# How a minibinder sits on a bacterial four-helix bundle

The starting design is a 72-residue minibinder that lays its first and fourth helices against a mostly helical face of its target, a bacterial four-helix bundle protein.

Target sequence: MNFEHLDVWKRSVKLSCEIYKSTANLKDYGFRDQLTRSALSVPSNIAEGVCRESFKEKSRFIDIARASLGEARTQIYIGDEIGYLPKGISQVWVLETKELAAMLTSLKNRFDSA

Starting binder sequence: MSDKDRLSDEQLERLAYLLALAAGKTDDKEVKKIIRELRKLGKKEAMKEIRKRLKKNGAEYRISVAQKIIAQ

A model of the two together, with the target as the first chain:
């Protein structure tokens, strides 16, 4: 399976790009770097999982991608609270991370039932 | 038209950022312009306009996010 055709991968790439662009001018480099790293890990781990041969390993990397989504969502909530992120943008991203998590759960279930 | 058919200020801000992200232009001027445009619309009309703009910008997958925002 080619991971570039997966909607969950495409959307997680888009989210990562949006986060990079929207935080490029943040002066708190530590926060910016943590959030962008967490977001980047999502599509990275999706791709790695798809590239693994065993369904057990595929599922394990999908779990890691889901964990990275949780980490990113937490950092988005914090960024909103401390005024680093506009509230409207934060709310869009939070909803997107939840939808991506649901999509990854479905993908994991497919791998687990294989 | 009842008040329940109108978008709240919070909904307007979220929807404006959704559209601005899809268009790749999230500066304050663009966001405020979108808020003004959406404020004139009821929820049904706004959803129709949002679907149009998301499709135009290749962000059709985000229609479900817009639906969730309007349902809140």

Nothing here has been assayed; the structures and all effects on binding are a model's predictions.

On binder helix 1, Glu10 and Arg14 hydrogen-bond to target Gln91, while Glu13, Tyr17, Leu18 and Leu21 together cover target Pro86, Gly88, Ile89, Val92 and Glu18. On helix 4, Tyr61 leans on target Arg11 and Lys14, Arg62 pairs with target Glu18, Ser64 hydrogen-bonds to target Glu99, and Val65 and Ile69 meet target Leu95.

Each mutant is made from, and compared with, the best design so far, called the template.

## Along helix 1

Leu21→Phe is disfavored by the calculation. The leucine fits against target Glu18, Ile89 and Val92, whereas the mutant cannot be placed reliably. The rigid aromatic ring may be too bulky for this space.

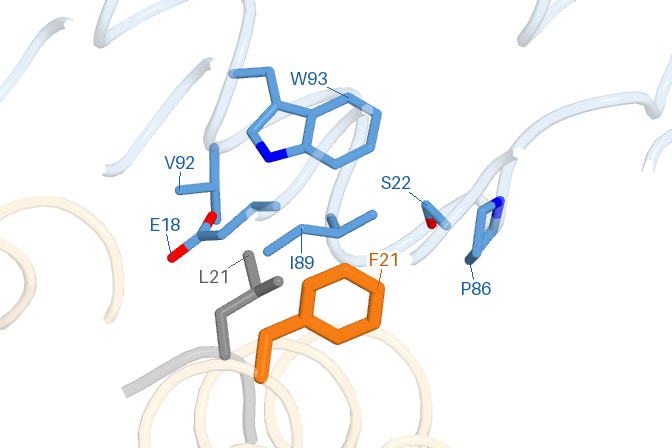
Leu21→Phe, with the old side chain in gray, the new one in orange, and target residues including Glu18, Ile89 and Val92 in blue. Dashes in these pictures mark polar contacts in a single prediction; the text follows the consensus of the predictions, so the two can differ.

With Glu10→Ser, predicted affinity is much higher, and this mutant becomes the template. Serine only grazes target Gln91, to which glutamate hydrogen-bonds. Elsewhere, binder Glu13 gains a hydrogen bond to the backbone of target Gly88, and binder Arg62 a salt bridge to target Glu96. The shorter side chain may let both helices settle more comfortably.

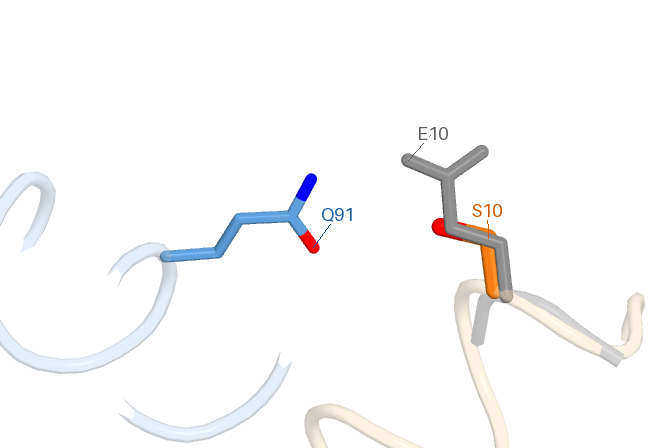
Glu10→Ser beside target Gln91.

The calculation strongly disfavors Ala22→Pro. The alanine has no lasting contact with the target, and the mutant yields no dependable binding geometry. Proline lacks the backbone NH needed for helical hydrogen bonding, so it probably distorts helix 1 right beside binder Leu21.

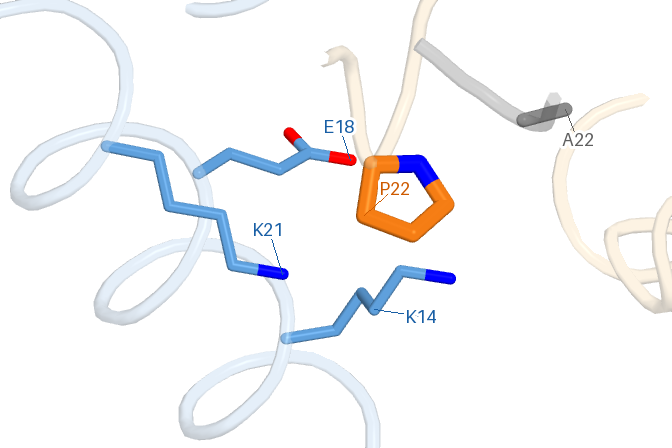
Ala22→Pro, overlaid on the template's pose, near target Lys14, Glu18 and Lys21.

## Helix 4 and the charged patch

Arg62→Asn gives a much lower predicted affinity. Arginine forms salt bridges with target Glu18 and Glu96; with asparagine, the binder's placement is uncertain. A short, neutral amide presumably supplies neither the reach nor the charge that these carboxylates call for.

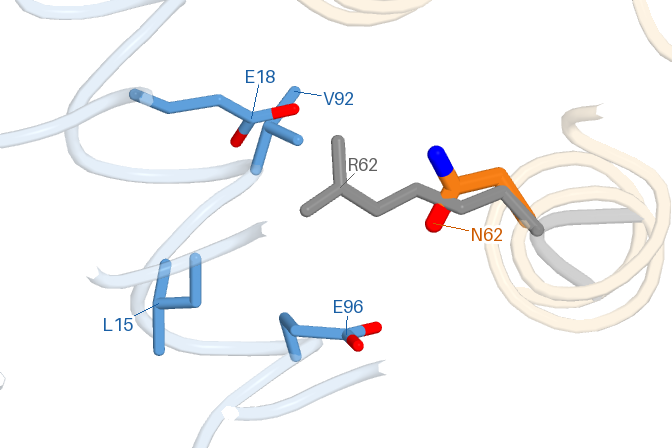
Arg62→Asn, overlaid on the template's pose, near target Glu18, Val92 and Glu96.

Tyr61→Asp is heavily disfavored in the model. Like tyrosine, aspartate rests against target Arg11, and it adds a backbone hydrogen bond there and a salt bridge to target Lys14, though binder Leu21 loses touch with target Val92. The new bonds may not repay the loss of the ring and the cost of placing an acid near target Glu18 and Glu96.

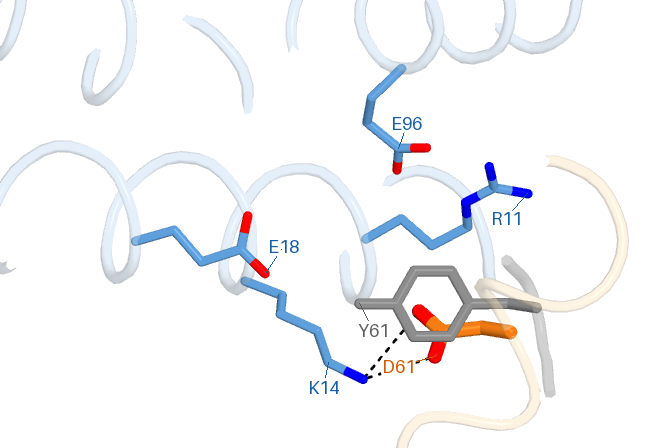
Tyr61→Asp among target Arg11, Lys14, Glu18 and Glu96.

## Over target Gly88 and Val92

For Glu13→Gln, predicted affinity is lower. Glutamine still lies against target Gly88 but loses the hydrogen bond to its backbone, and the bridge from binder Arg62 to target Glu96 also goes. Whether either loss causes the decline is unclear.

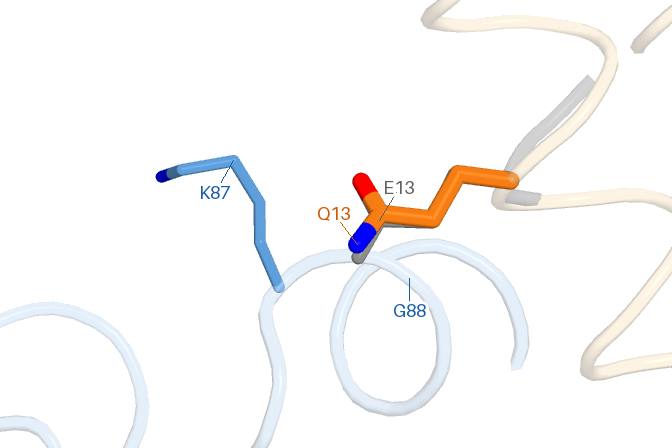
Glu13→Gln beside target Lys87 and Gly88.

Leu18→Val is strongly favored by the calculation and joins Ser10 in the template. Both side chains contact target Val92, and binder Leu21 loses its own contact with that residue. The contacts do not explain the gain, although a shorter hydrophobic group might let the helix sit better.

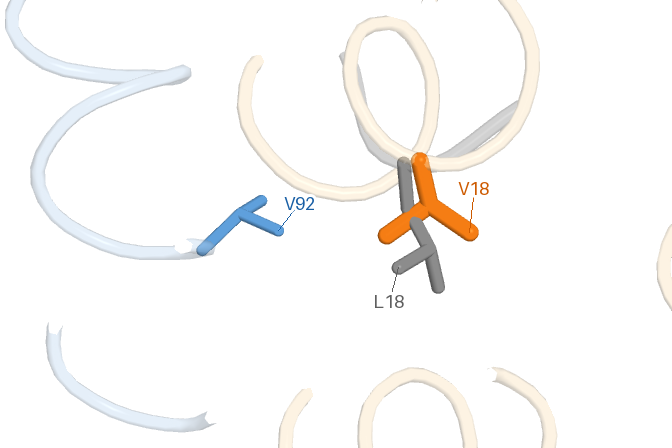
Leu18→Val facing target Val92.

## Helix 4 around target Leu95 and Glu96

Predicted affinity is far lower with Val65→Arg. Arginine keeps valine's contact with target Leu95, but contacts shift elsewhere. Binder Leu21 regains target Val92, and binder Ala22 and Thr26 gain hydrogen bonds to target Lys14 and Ser22, respectively. Meanwhile, binder Glu13 leaves target Gly88, and binder Arg14 stops packing against target Gln91. The long, charged side chain seems to push the binder out of its seat.

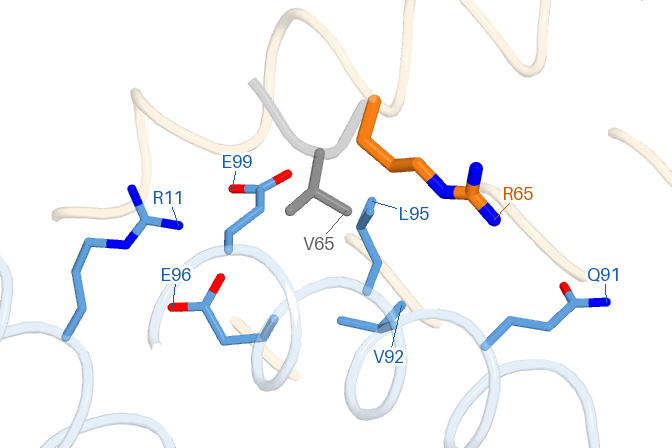
Val65→Arg with target Arg11, Leu95, Glu96 and Glu99.

Arg62→Glu is strongly disfavored by the calculation. The template's arginine bridges target Glu18 and Glu96 and touches target Val92, while the mutant has no trustworthy docked arrangement. Reversing the charge likely turns attraction into repulsion.

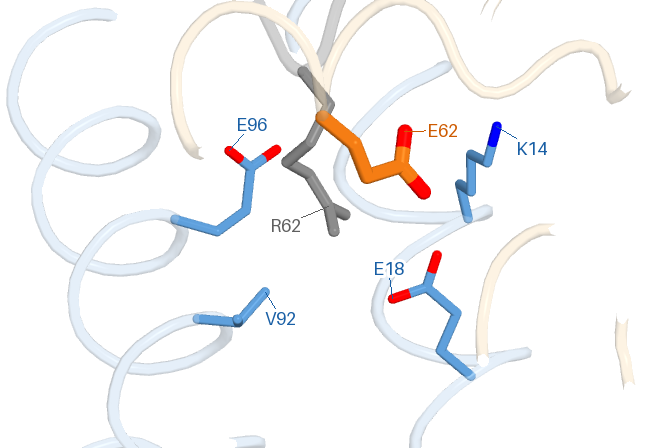
Arg62→Glu near target Glu18, Val92 and Glu96.

## Around target Gln91, Val92 and Leu95

Arg14→Ala has higher predicted affinity and is carried forward with Ser10 and Val18. Alanine gives up the hydrogen bond to target Gln91 but still nestles against it, and binder Val65 now reaches target Val92. Alanine suits a helix and has no flexible chain to immobilize, which may outweigh the lost bond.

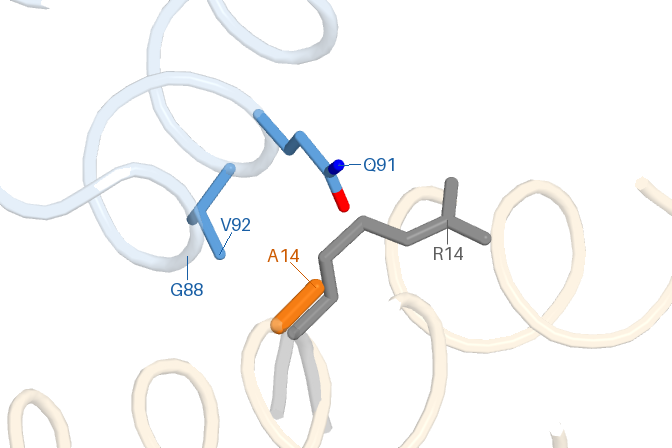
Arg14→Ala beside target Gly88, Gln91 and Val92.

On this new template, Val65→Arg gives a much lower predicted affinity. Valine touches target Val92 and Leu95; arginine keeps the latter contact and forms salt bridges with target Glu96 and Glu99. However, it comes close to the like-charged target Arg11, binder Arg62 loses target Val92 and Glu96, and binder Tyr61 loses target Lys14. The new salt bridges apparently come at the expense of neighboring contacts.

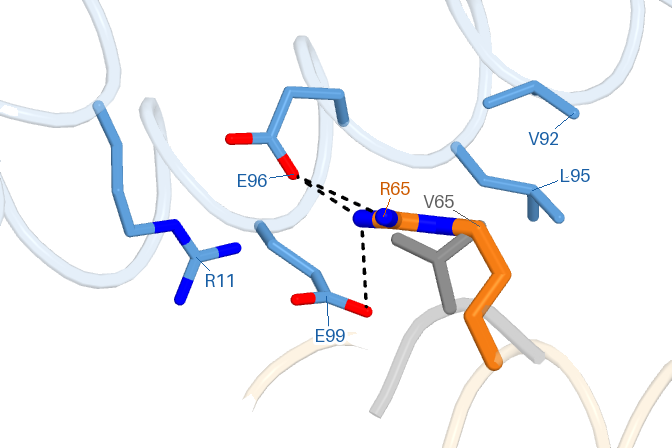
Val65→Arg among target Arg11, Val92, Leu95, Glu96 and Glu99.

## Helix 1 and the adjoining loop

The calculation disfavors Leu21→Val. Valine retains the contact with target Glu18 but no longer reaches target Ile89, while binder Ala14 picks up target Gly88. Taken with the phenylalanine mutant, this suggests that the site needs leucine's length without an aromatic ring's bulk.

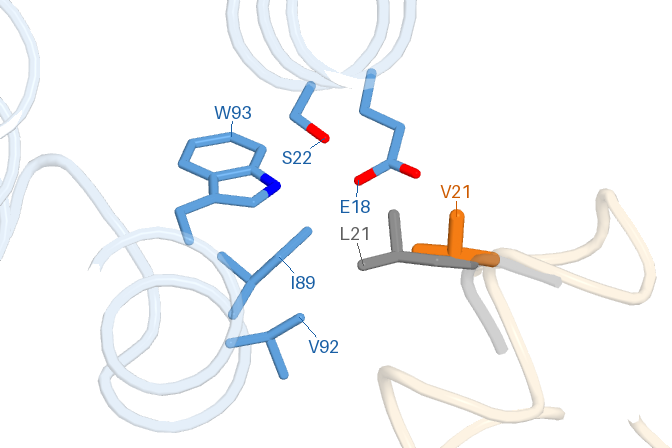
Leu21→Val facing target Glu18, Ile89 and Val92.

Glu13→Asn leaves predicted affinity about the same, so the template keeps glutamate. Asparagine merely brushes target Lys87 and Gly88 and makes no hydrogen bond to the latter's backbone. That bond therefore looks dispensable, and its loss alone is unlikely to explain the glutamine result.

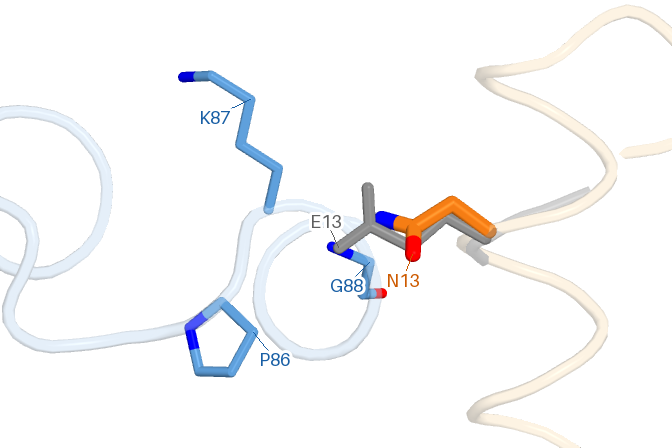
Glu13→Asn beside target Pro86, Lys87 and Gly88.

Thr26→Tyr is essentially neutral in the calculation and is not retained. The threonine sits in a loop with no persistent target contact, whereas tyrosine reaches target Lys21. An extra contact at this edge appears to be worth little.

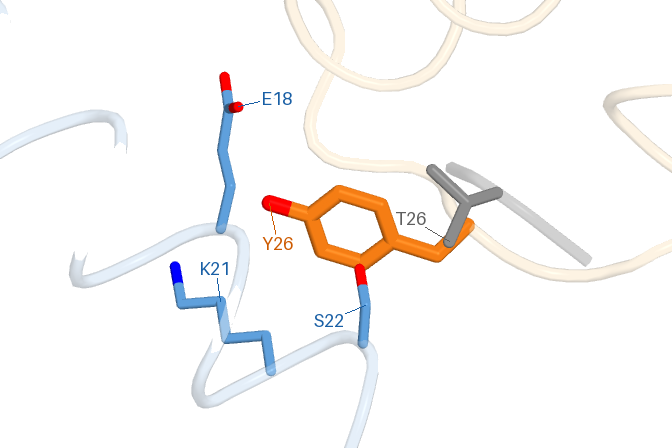
Thr26→Tyr near target Glu18, Lys21 and Ser22.

With Ala14→Val, predicted affinity is lower. Either residue touches target Gln91, and binder Leu21 regains target Val92. Helix 4, however, loses the links from Arg62 to target Glu96, from Ser64 to target Glu99, and from Val65 to target Val92. A branched side chain here may tilt the binder enough to loosen that helix.

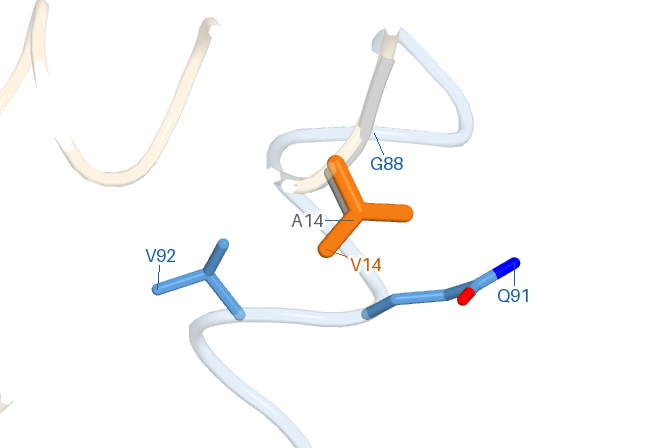
Ala14→Val beside target Gly88, Gln91 and Val92.

## The target's glutamates and the rim at Gly88

The calculation is roughly indifferent to Arg62→Lys, and arginine stays. Lysine preserves the salt bridge to target Glu18 without arginine's contacts to target Glu96 and Val92. Set beside asparagine and glutamate, this suggests that what matters most is a positive charge within reach of target Glu18.

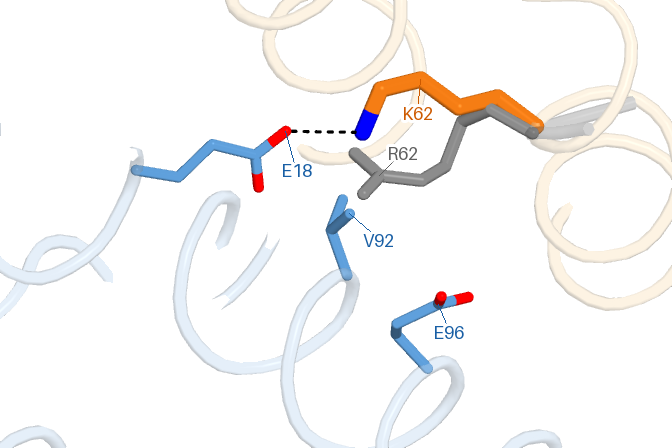
Arg62→Lys with target Glu18, Val92 and Glu96.

Predicted affinity is about unchanged by Glu13→His, and the replacement is not kept. Histidine maintains glutamate's hydrogen bond and packing at target Gly88 and spreads onto target Pro86 and Lys87. Covering more of this rim brings no evident benefit.

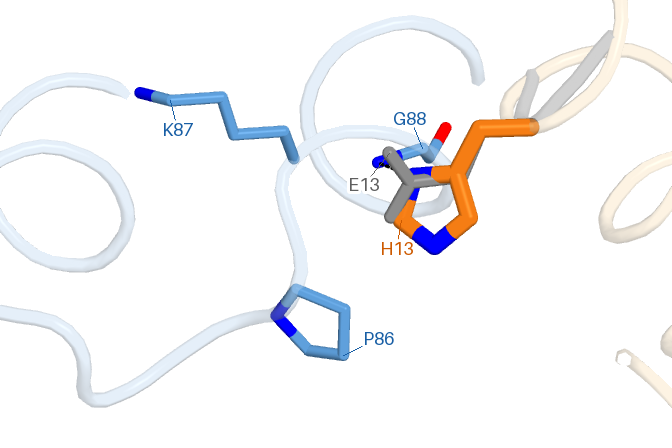
Glu13→His beside target Pro86, Lys87 and Gly88.

## The interface as a whole

The best design of the series is Glu10→Ser + Arg14→Ala + Leu18→Val. Its predicted affinity is much higher than that of the starting design, and its interface is modelled with confidence.

Final binder sequence: MSDKDRLSDSQLEALAYVLALAAGKTDDKEVKKIIRELRKLGKKEAMKEIRKRLKKNGAEYRISVAQKIIAQ

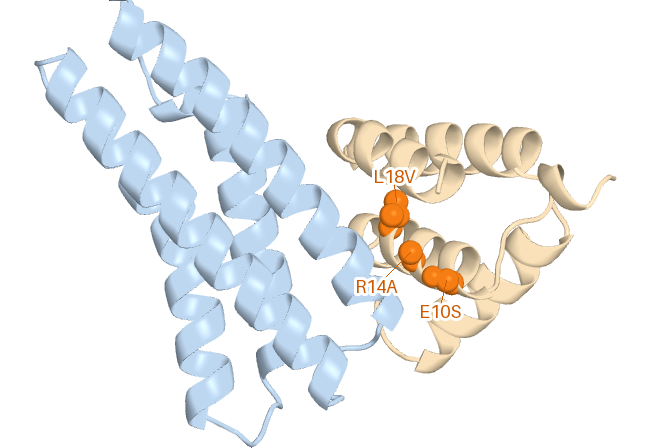
The whole final complex, with the target in pale blue, the binder in pale orange, and side chains that differ from the start as orange spheres.

On helix 1, the predictions favor compact side chains facing target Gln91 and Val92: serine at 10, which hydrogen-bonds to that glutamine in the final model, alanine at 14 and valine at 18. Smaller is not always preferred, since leucine at 21, which reaches target Ile89, is favored over both valine and phenylalanine. Binder position 13 accepts glutamate, asparagine or histidine, though glutamine is disfavored.

On helix 4, they favor tyrosine over aspartate at 61, a long positive side chain at 62 for target Glu18, and compact, hydrophobic valine at 65 against target Val92 and Leu95. Binder Tyr17 covers target Pro86, Gly88 and Ile89, binder Ser64 and Lys68 engage target Glu99, and binder Ile69 meets target Leu95, but no mutant tests their importance.

The predictions argue most strongly against proline at binder position 22, an acid at 61 or 62, loss of the positive charge at 62, and arginine at 65. They tend to favor side chains that fit the available space and keep both helices seated over those that simply add contacts.